Editing a minibinder against a Paenibacillus restriction endonuclease

The site posed a problem of mixed chemistry. Aromatic and aliphatic side chains lay beside charged groups and exposed loops, so a helical binder had to cover nonpolar surface without stranding polar groups. The target was a restriction endonuclease from an unclassified Paenibacillus, possibly a single domain of it, and the binder had 77 residues. All structures and binding effects here came from computation, not measurement.

Target sequence: MSFNNSFPPERMYPNAELSPEEYELFVLNYFRKTYPFAEIAHRKDIVGFDGVYNIDLTIRFEELGVHFLVLVECKHHKSPVKRDYVQVLKDRIRSSGAHKGILVSSSSFQCGATTYAKAHNIALIRVINDEFRYEIRSNRVP

Starting binder: SEESPIILMQALMAYEMIAEILVDKIAELREELAEAADDDDDEDDDAEEEIAQAREQLRLLKKVLKEMRKLIKEMQQ

The predicted pose of the binder on its target:
Amino acid sequence: MSFNNSFPPERMYPNAELSPEEYELFVLNYFRKTYPFAEIAHRKDIVGFDGVYNIDLTIRFEELGVHFLVLVECKHHKSPVKRDYVQVLKDRIRSSGAHKGILVSSSSFQCGATTYAKAHNIALIRVINDEFRYEIRSNRVP
Amino acid sequence: SEESPIILMQALMAYEMIAEILVDKIAELREELAEAADDDDDEDDDAEEEIAQAREQLRLLKKVLKEMRKLIKEMQQ
Repeated sequence: MSFNNSFPPERMYPNAELSPEEYELFVLNYFRKTYPFAEIAHRKDIVGFDGVYNIDLTIRFEELGVHFLVLVECKHHKSPVKRDYVQVLKDRIRSSGAHKGILVSSSSFQCGATTYAKAHNIALIRVINDEFRYEIRSNRVP
Repeated sequence: SEESPIILMQALMAYEMIAEILVDKIAELREELAEAADDDDDEDDDAEEEIAQAREQLRLLKKVLKEMRKLIKEMQQ
């Protein structure tokens, strides 16, 4: 039996020892703490107009009588995140009618991924030593 | 419930997320409209209808964003 009854030591790279699902749960905990007013689900099927898509994390909340949906995909890879991962998320947003997409990665983003995300308003979060940092957040017009 | 700074902060965080969504959508539509204006194709009637629909959507989103920013400002007082 695995004895994962204690948290990793401080400064340890938590993603180095986590399976992809364990990484998704780690990210889930972050979003639940950050947006406690929202319903945040793991591995939820989202119906779009052209298919059903299993999404790593979904964030749902209601304000002013409107139901909001944010799609979150988690990438736990050694290599930098390529443009095509961001393109898949954009397509799922288009298909489902979600209001926002966030791609969270334990590794860096390739230049093509960053350029695409900025052009298509996909938020990018890099996770280093349990620290979540936006590399792309939103198109902020002054 | 009783005056809770936590409830107010949660509402502000939700409204900020909504404002980010609206800003991004407006920018997306503005870019689409700018590219349509640069693509001068006299034969494309479907493009003109799409431009008109995008302009109306842009007008509505700007109105909603303006109201959302008013709400955020009021809550921060």

Each variant was built from and compared with the reference, the best design up to that point.

Variant 1. I21T changed a residue in the binder's first helix that rested against target F68, H99 and K100. The predicted interaction with the target suffered badly, and no reliable binding pose emerged. Threonine is branched like isoleucine but smaller and polar, so it probably covered this patch poorly.

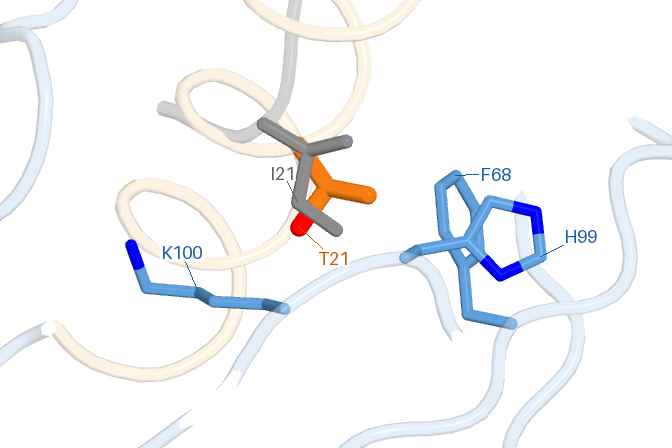
I21T near target F68, H99 and K100, with the old side chain in gray, the new one in orange and target residues in blue. Here and below, any dashes link polar atoms that lie close in one sampled model; the description keeps to bonds found in a majority of the models.

Variant 2. A14Y replaced a small first-helix residue facing target F37, F61 and E63. This binder was predicted to outperform the reference and became the new one. Tyrosine kept those neighbors and hydrogen-bonded to E63, while binder Q10 gained a hydrogen bond to the backbone of target K33. A ring with a polar tip seemed well suited to aromatic surface bordered by a carboxylate.

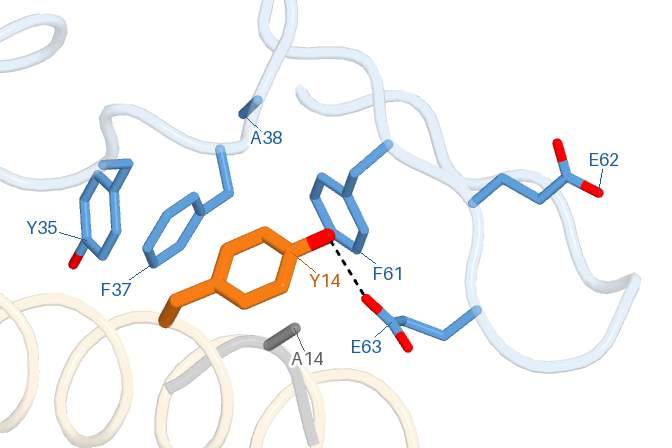
A14Y with target Y35, F37, A38, F61, E62 and E63.

Variant 3. Q10L, M17F and V23T came together in the first helix. Binder Q10 had bonded to the target's K33 backbone and touched P36, M17 had lain against target Y35 and F61, and V23 against target R140. Predicted affinity decreased sharply, with no dependable pose. A lost hydrogen bond or a rigid ring replacing flexible methionine could have contributed, but the edits could not be separated.

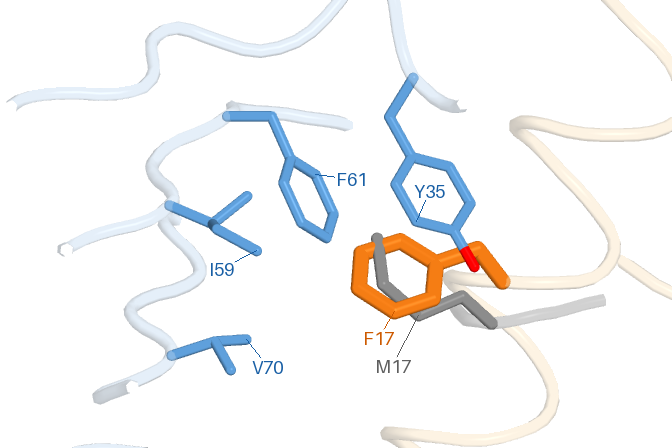
M17F with target Y35, I59, F61 and V70.

Variant 4. V64I enlarged a second-helix residue that touched target L64 and V66. The modelled interaction suffered. Isoleucine met the same residues, and binder I21 gained contact with target H99, so the contacts did not explain the decline.

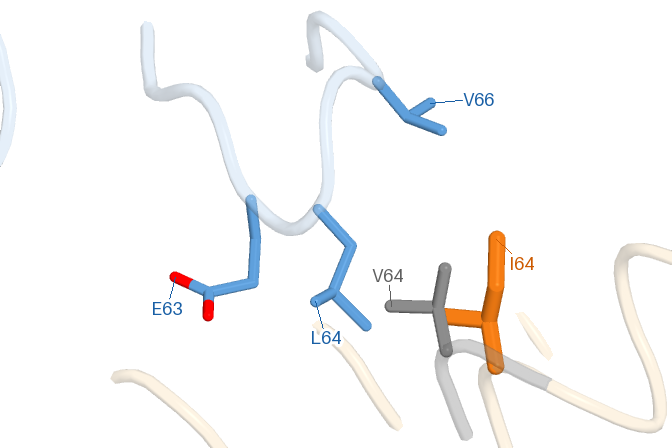
V64I with target E63, L64 and V66.

Variant 5. Q10F, D24W and L60V were combined. Binder Q10 had met target K33 and P36, D24 had formed a salt bridge with target K100 and a hydrogen bond with N121, and L60 had touched target V66. The variant was predicted to underperform the reference by far, and could not be placed with confidence. Exchanging polar partners for bulky rings was a plausible cause, though no edit was isolated.

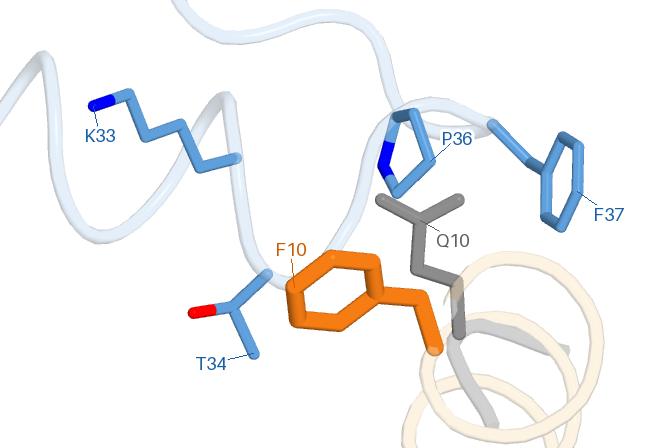
Q10F, with the binders superimposed, beside target K33, T34, P36 and F37.

Variant 6. L61F altered a second-helix leucine that only grazed target V66. Computed affinity increased, and this variant became the reference. The new ring lay against target V66 and H99, and binder I21 also reached H99. The larger side chain probably filled space that leucine had left open.

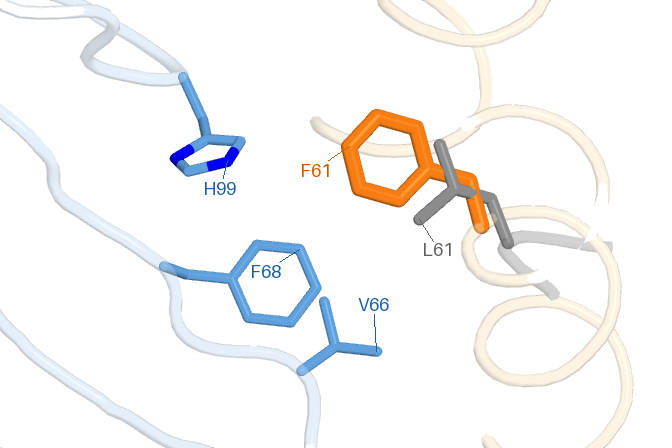
L61F with target V66, F68 and H99.

Variant 7. D24E lengthened a first-helix acid that, in the current reference, hydrogen-bonded to target N121 and S138. The predicted interaction was essentially unaffected, and the edit was not kept. Glutamate formed a salt bridge with target K100 and retained the bond to S138, but lost that to N121. The exchange may have been roughly even.

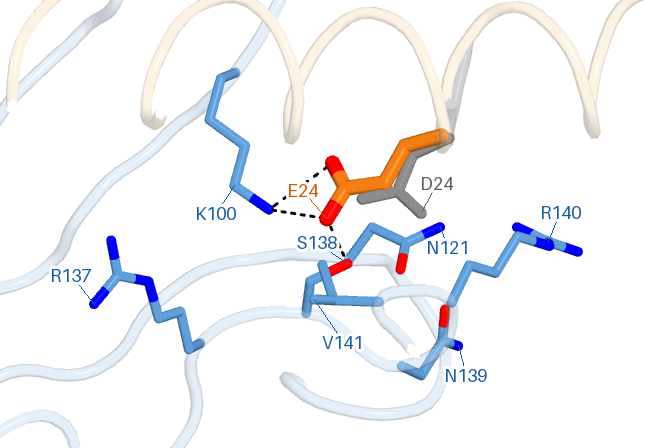
D24E with target K100, N121, R137, S138, N139, R140 and V141.

Variant 8. L22E introduced a charge where the first helix leaned on target F68. This binder was predicted to fall far short of the reference and had no trustworthy pose. Burying a carboxylate against a phenyl ring would cost hydration with little in return, which likely explained the loss.

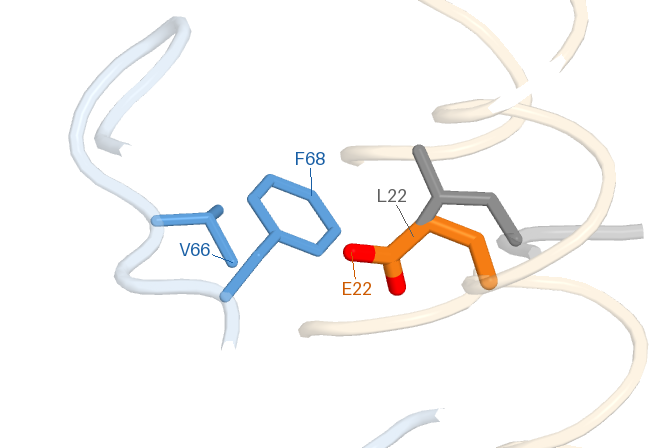
L22E with target V66 and F68.

Variant 9. Q10L came with K63A and R69Q in the second helix. Binder Q10 had engaged target K33 and P36, K63 had brushed target L64, and R69 had no stable partner. Predicted affinity decreased steeply. The binder adopted a different pose, with its L10 against target F31, T34 and Y35 and its Q69 bonded to the backbone of target P142. Losing the glutamine might have released the original alignment, although the other edits confounded that reading.

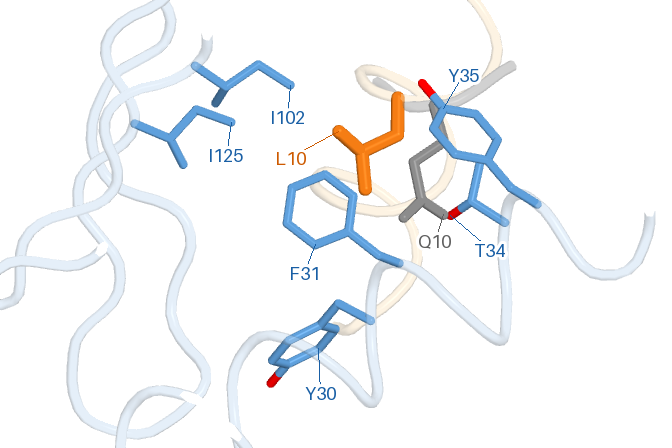
Q10L, with the binders superimposed, beside target Y30, F31, T34, Y35, I102 and I125.

Variant 10. I18L moved the branch point of a first-helix side chain that contacted target F61, E63 and F68. The computed interaction suffered. Leucine kept E63 and F68 but lost target F61, and a new salt bridge from binder E31 to target R140 did not compensate. Reaching the F61 ring appeared to matter more than side-chain volume.

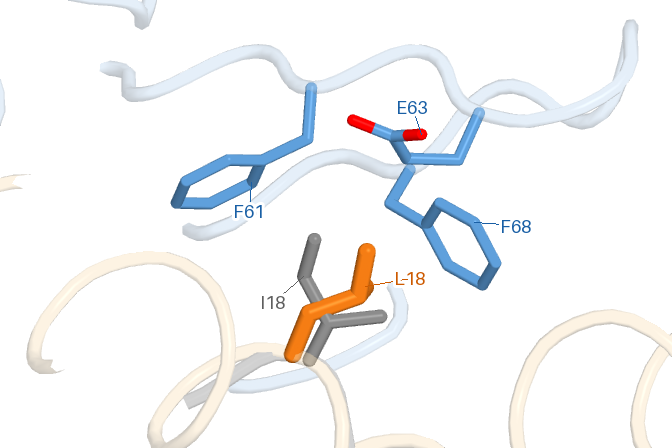
I18L with target F61, E63 and F68.

Variant 11. D24E was joined by D40E and K63A. Binder D24 had bonded to target N121 and S138, D40 had no lasting contact, and K63 had skimmed target L64. The variant was predicted to roughly match the reference, which stayed in place. Binder E24 again paired with target K100, while E40 and A63 contributed little contact. Added polar links, including binder E31 to target R140, brought no evident gain.

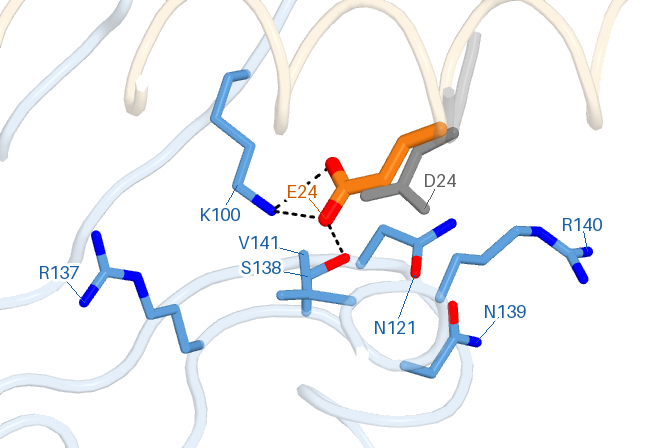
D24E with target K100, N121, R137, S138, N139, R140 and V141.

Variant 12. Y15L replaced a first-helix ring that made only slight contact with target E63. Modelled affinity was maintained, and the edit was not retained. Leucine was just as peripheral, which suggested that this position needed no ring. Binder Y14 traded its hydrogen bond with target E63 for one with the E62 backbone.

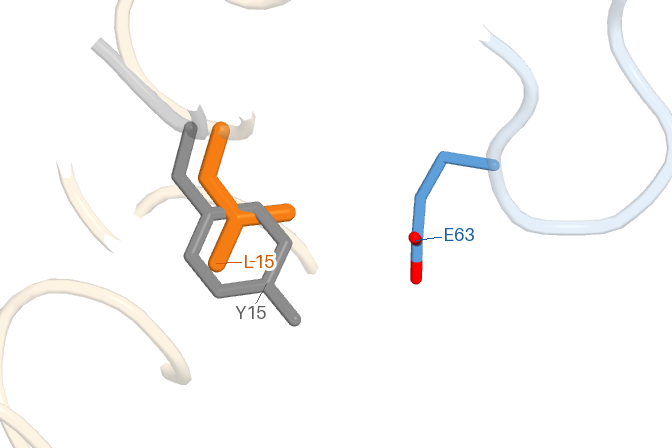
Y15L with target E63.

Variant 13. I18V, D24E and R69Q were made together. Binder I18 had touched target F61, E63 and F68, D24 had bonded to target N121 and S138, and R69 had no regular partner. The predicted interaction benefited, and all three edits passed into the new reference. Binder V18 kept only target F61, E24 paired with target K100, and Q69 remained unengaged. Binder K63 and V64 gained contact with target L64 and E63, respectively. A smaller residue 18 may have let the second helix settle closer, but only D24E had been tried alone, without gain, so the credit stayed with the combination.

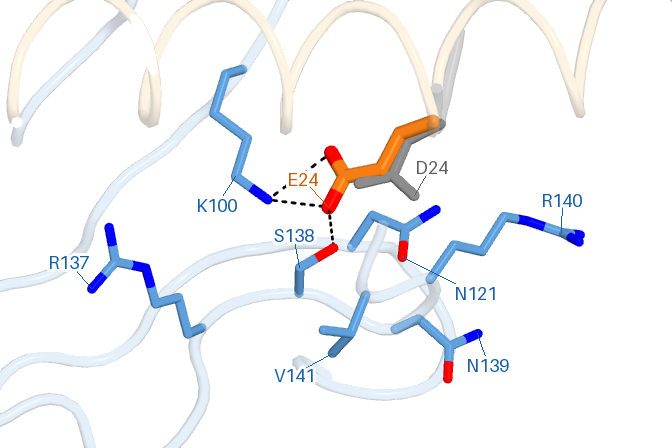
D24E with target K100, N121, R137, S138, N139, R140 and V141.

Variant 14. E28W placed a large ring at a first-helix position on the fringe of target N121. This binder was predicted to underperform the reference. Tryptophan found no stable partner, and binder E24, one turn away, lost its links to target K100 and S138. The ring may have disturbed that polar network.

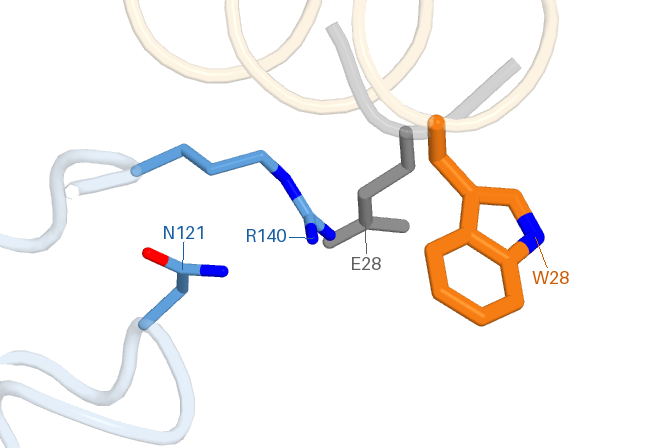
E28W with target N121 and R140.

Variant 15. F61E replaced the binder's second-helix phenylalanine, which rested on target V66. Computed affinity decreased. Glutamate only brushed target H99 and left V66 uncovered, consistent with a need for nonpolar bulk here.

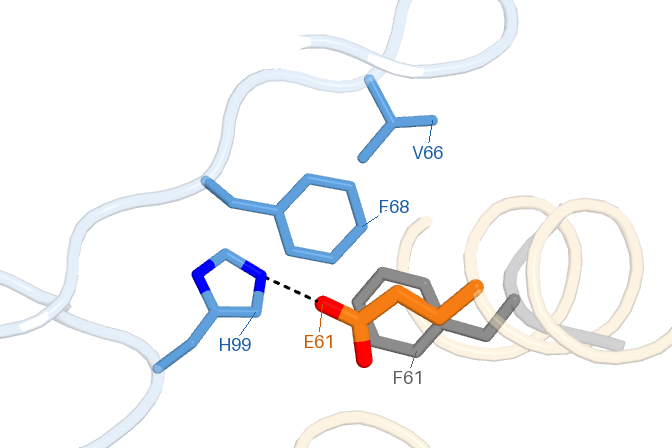
Binder edit F61E with target V66, F68 and H99.

Variant 16. F61L returned the same binder position, seated on target V66, to its original leucine. The predicted interaction suffered. Leucine scarcely reached V66, and binder K63 lost contact with target L64. With variants 6 and 15, this suggested that the ring's size or shape mattered beyond hydrophobicity alone.

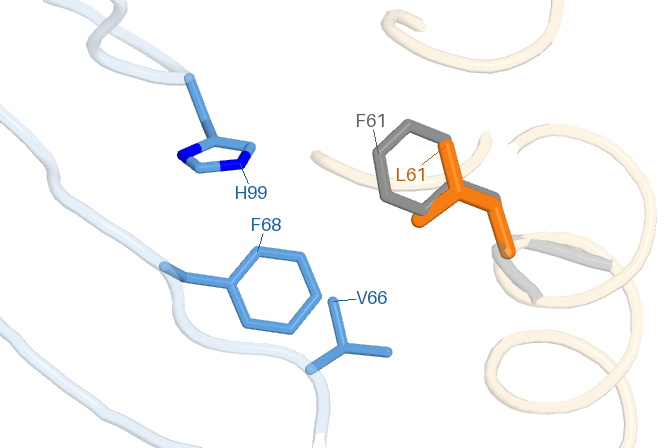
Binder edit F61L with target V66, F68 and H99.

Variant 17. Q10L, V18A and L22S all lay in the first helix, where the old residues had met target K33 and P36, target F61, and target F68, respectively. The variant was predicted to trail the reference by a wide margin. The pose shifted: binder L10 moved onto target Y30, T34 and F132, S22 hardly touched target F68, and binder M17 lost target Y35 and F61. Removing a hydrogen bond while shrinking nonpolar side chains probably loosened the helix, though no single edit could be blamed.

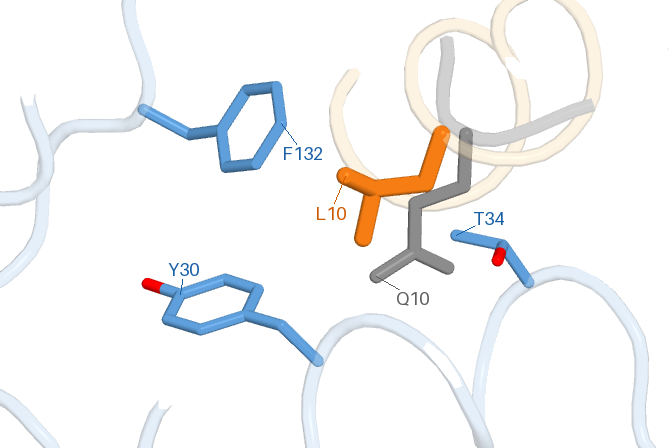
Q10L, with the binders superimposed, beside target Y30, T34 and F132.

Variant 18. E16L removed a first-helix charge that barely reached target R137. Predicted affinity was maintained, and the reference was unchanged. Leucine made only glancing contact with target P142, so this position appeared to lie at a tolerant edge.

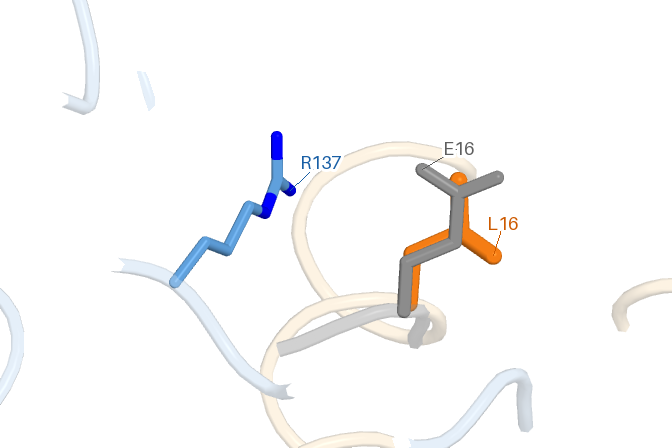
E16L with target R137.

Variant 19. Q10F alone replaced the binder glutamine that bonded to the target's K33 backbone and touched P36. The modelled interaction suffered severely, leaving no convincing pose. Phenylalanine cannot supply that side-chain hydrogen bond and may also have crowded the loop. A need for the polar amide would fit the poor predictions for every variant with leucine or phenylalanine here, although leucine was never tested alone.

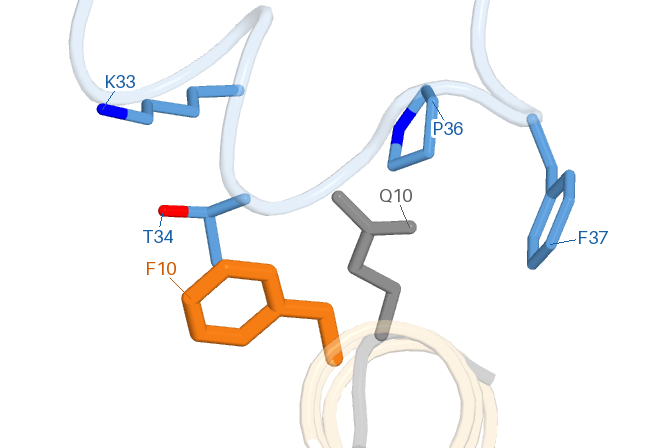
Q10F, with the binders superimposed, beside target K33, T34, P36 and F37.

The best design overall was variant 13, carrying A14Y, I18V, D24E, L61F and R69Q. It had a confidently modelled interface and was predicted to bind far better than the starting binder.

Final binder: SEESPIILMQALMYYEMVAEILVEKIAELREELAEAADDDDDEDDDAEEEIAQAREQLRLFKKVLKEMQKLIKEMQQ

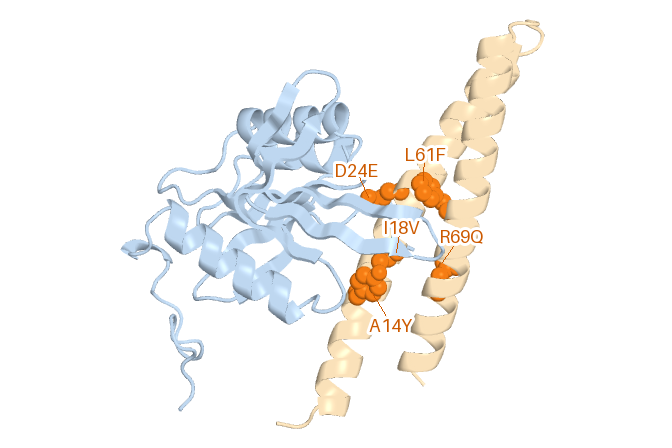
The final complex, with the target in pale blue, the binder in pale orange and side chains that differ from the start as orange spheres.

For this target, the predictions favored a nonpolar face on the binder's first helix, flanked by polar contacts. At one end, binder Q10 bonded to the target's K33 backbone. At the other, binder E20 and E24 paired with target R137 and K100, with either acid tolerated at position 24. Between them, the preferred residues were tyrosine at binder 14 against target F37, F61 and E63, a beta-branched residue at 18 against target F61, isoleucine at 21 against target H99 and K100, and leucine at 22 against target F68. Binder M17 lay on target Y35 and F61 but was never varied alone. On the second helix, the predictions favored phenylalanine at 61 over target V66, and valine rather than isoleucine at 64.

The substitutions to avoid, by these predictions, were polar or charged residues at binder 21, 22 and 61, leucine at 18 or 61, tryptophan at 28, and nonpolar replacements for Q10. Binder positions 15 and 16 accepted leucine with little predicted effect.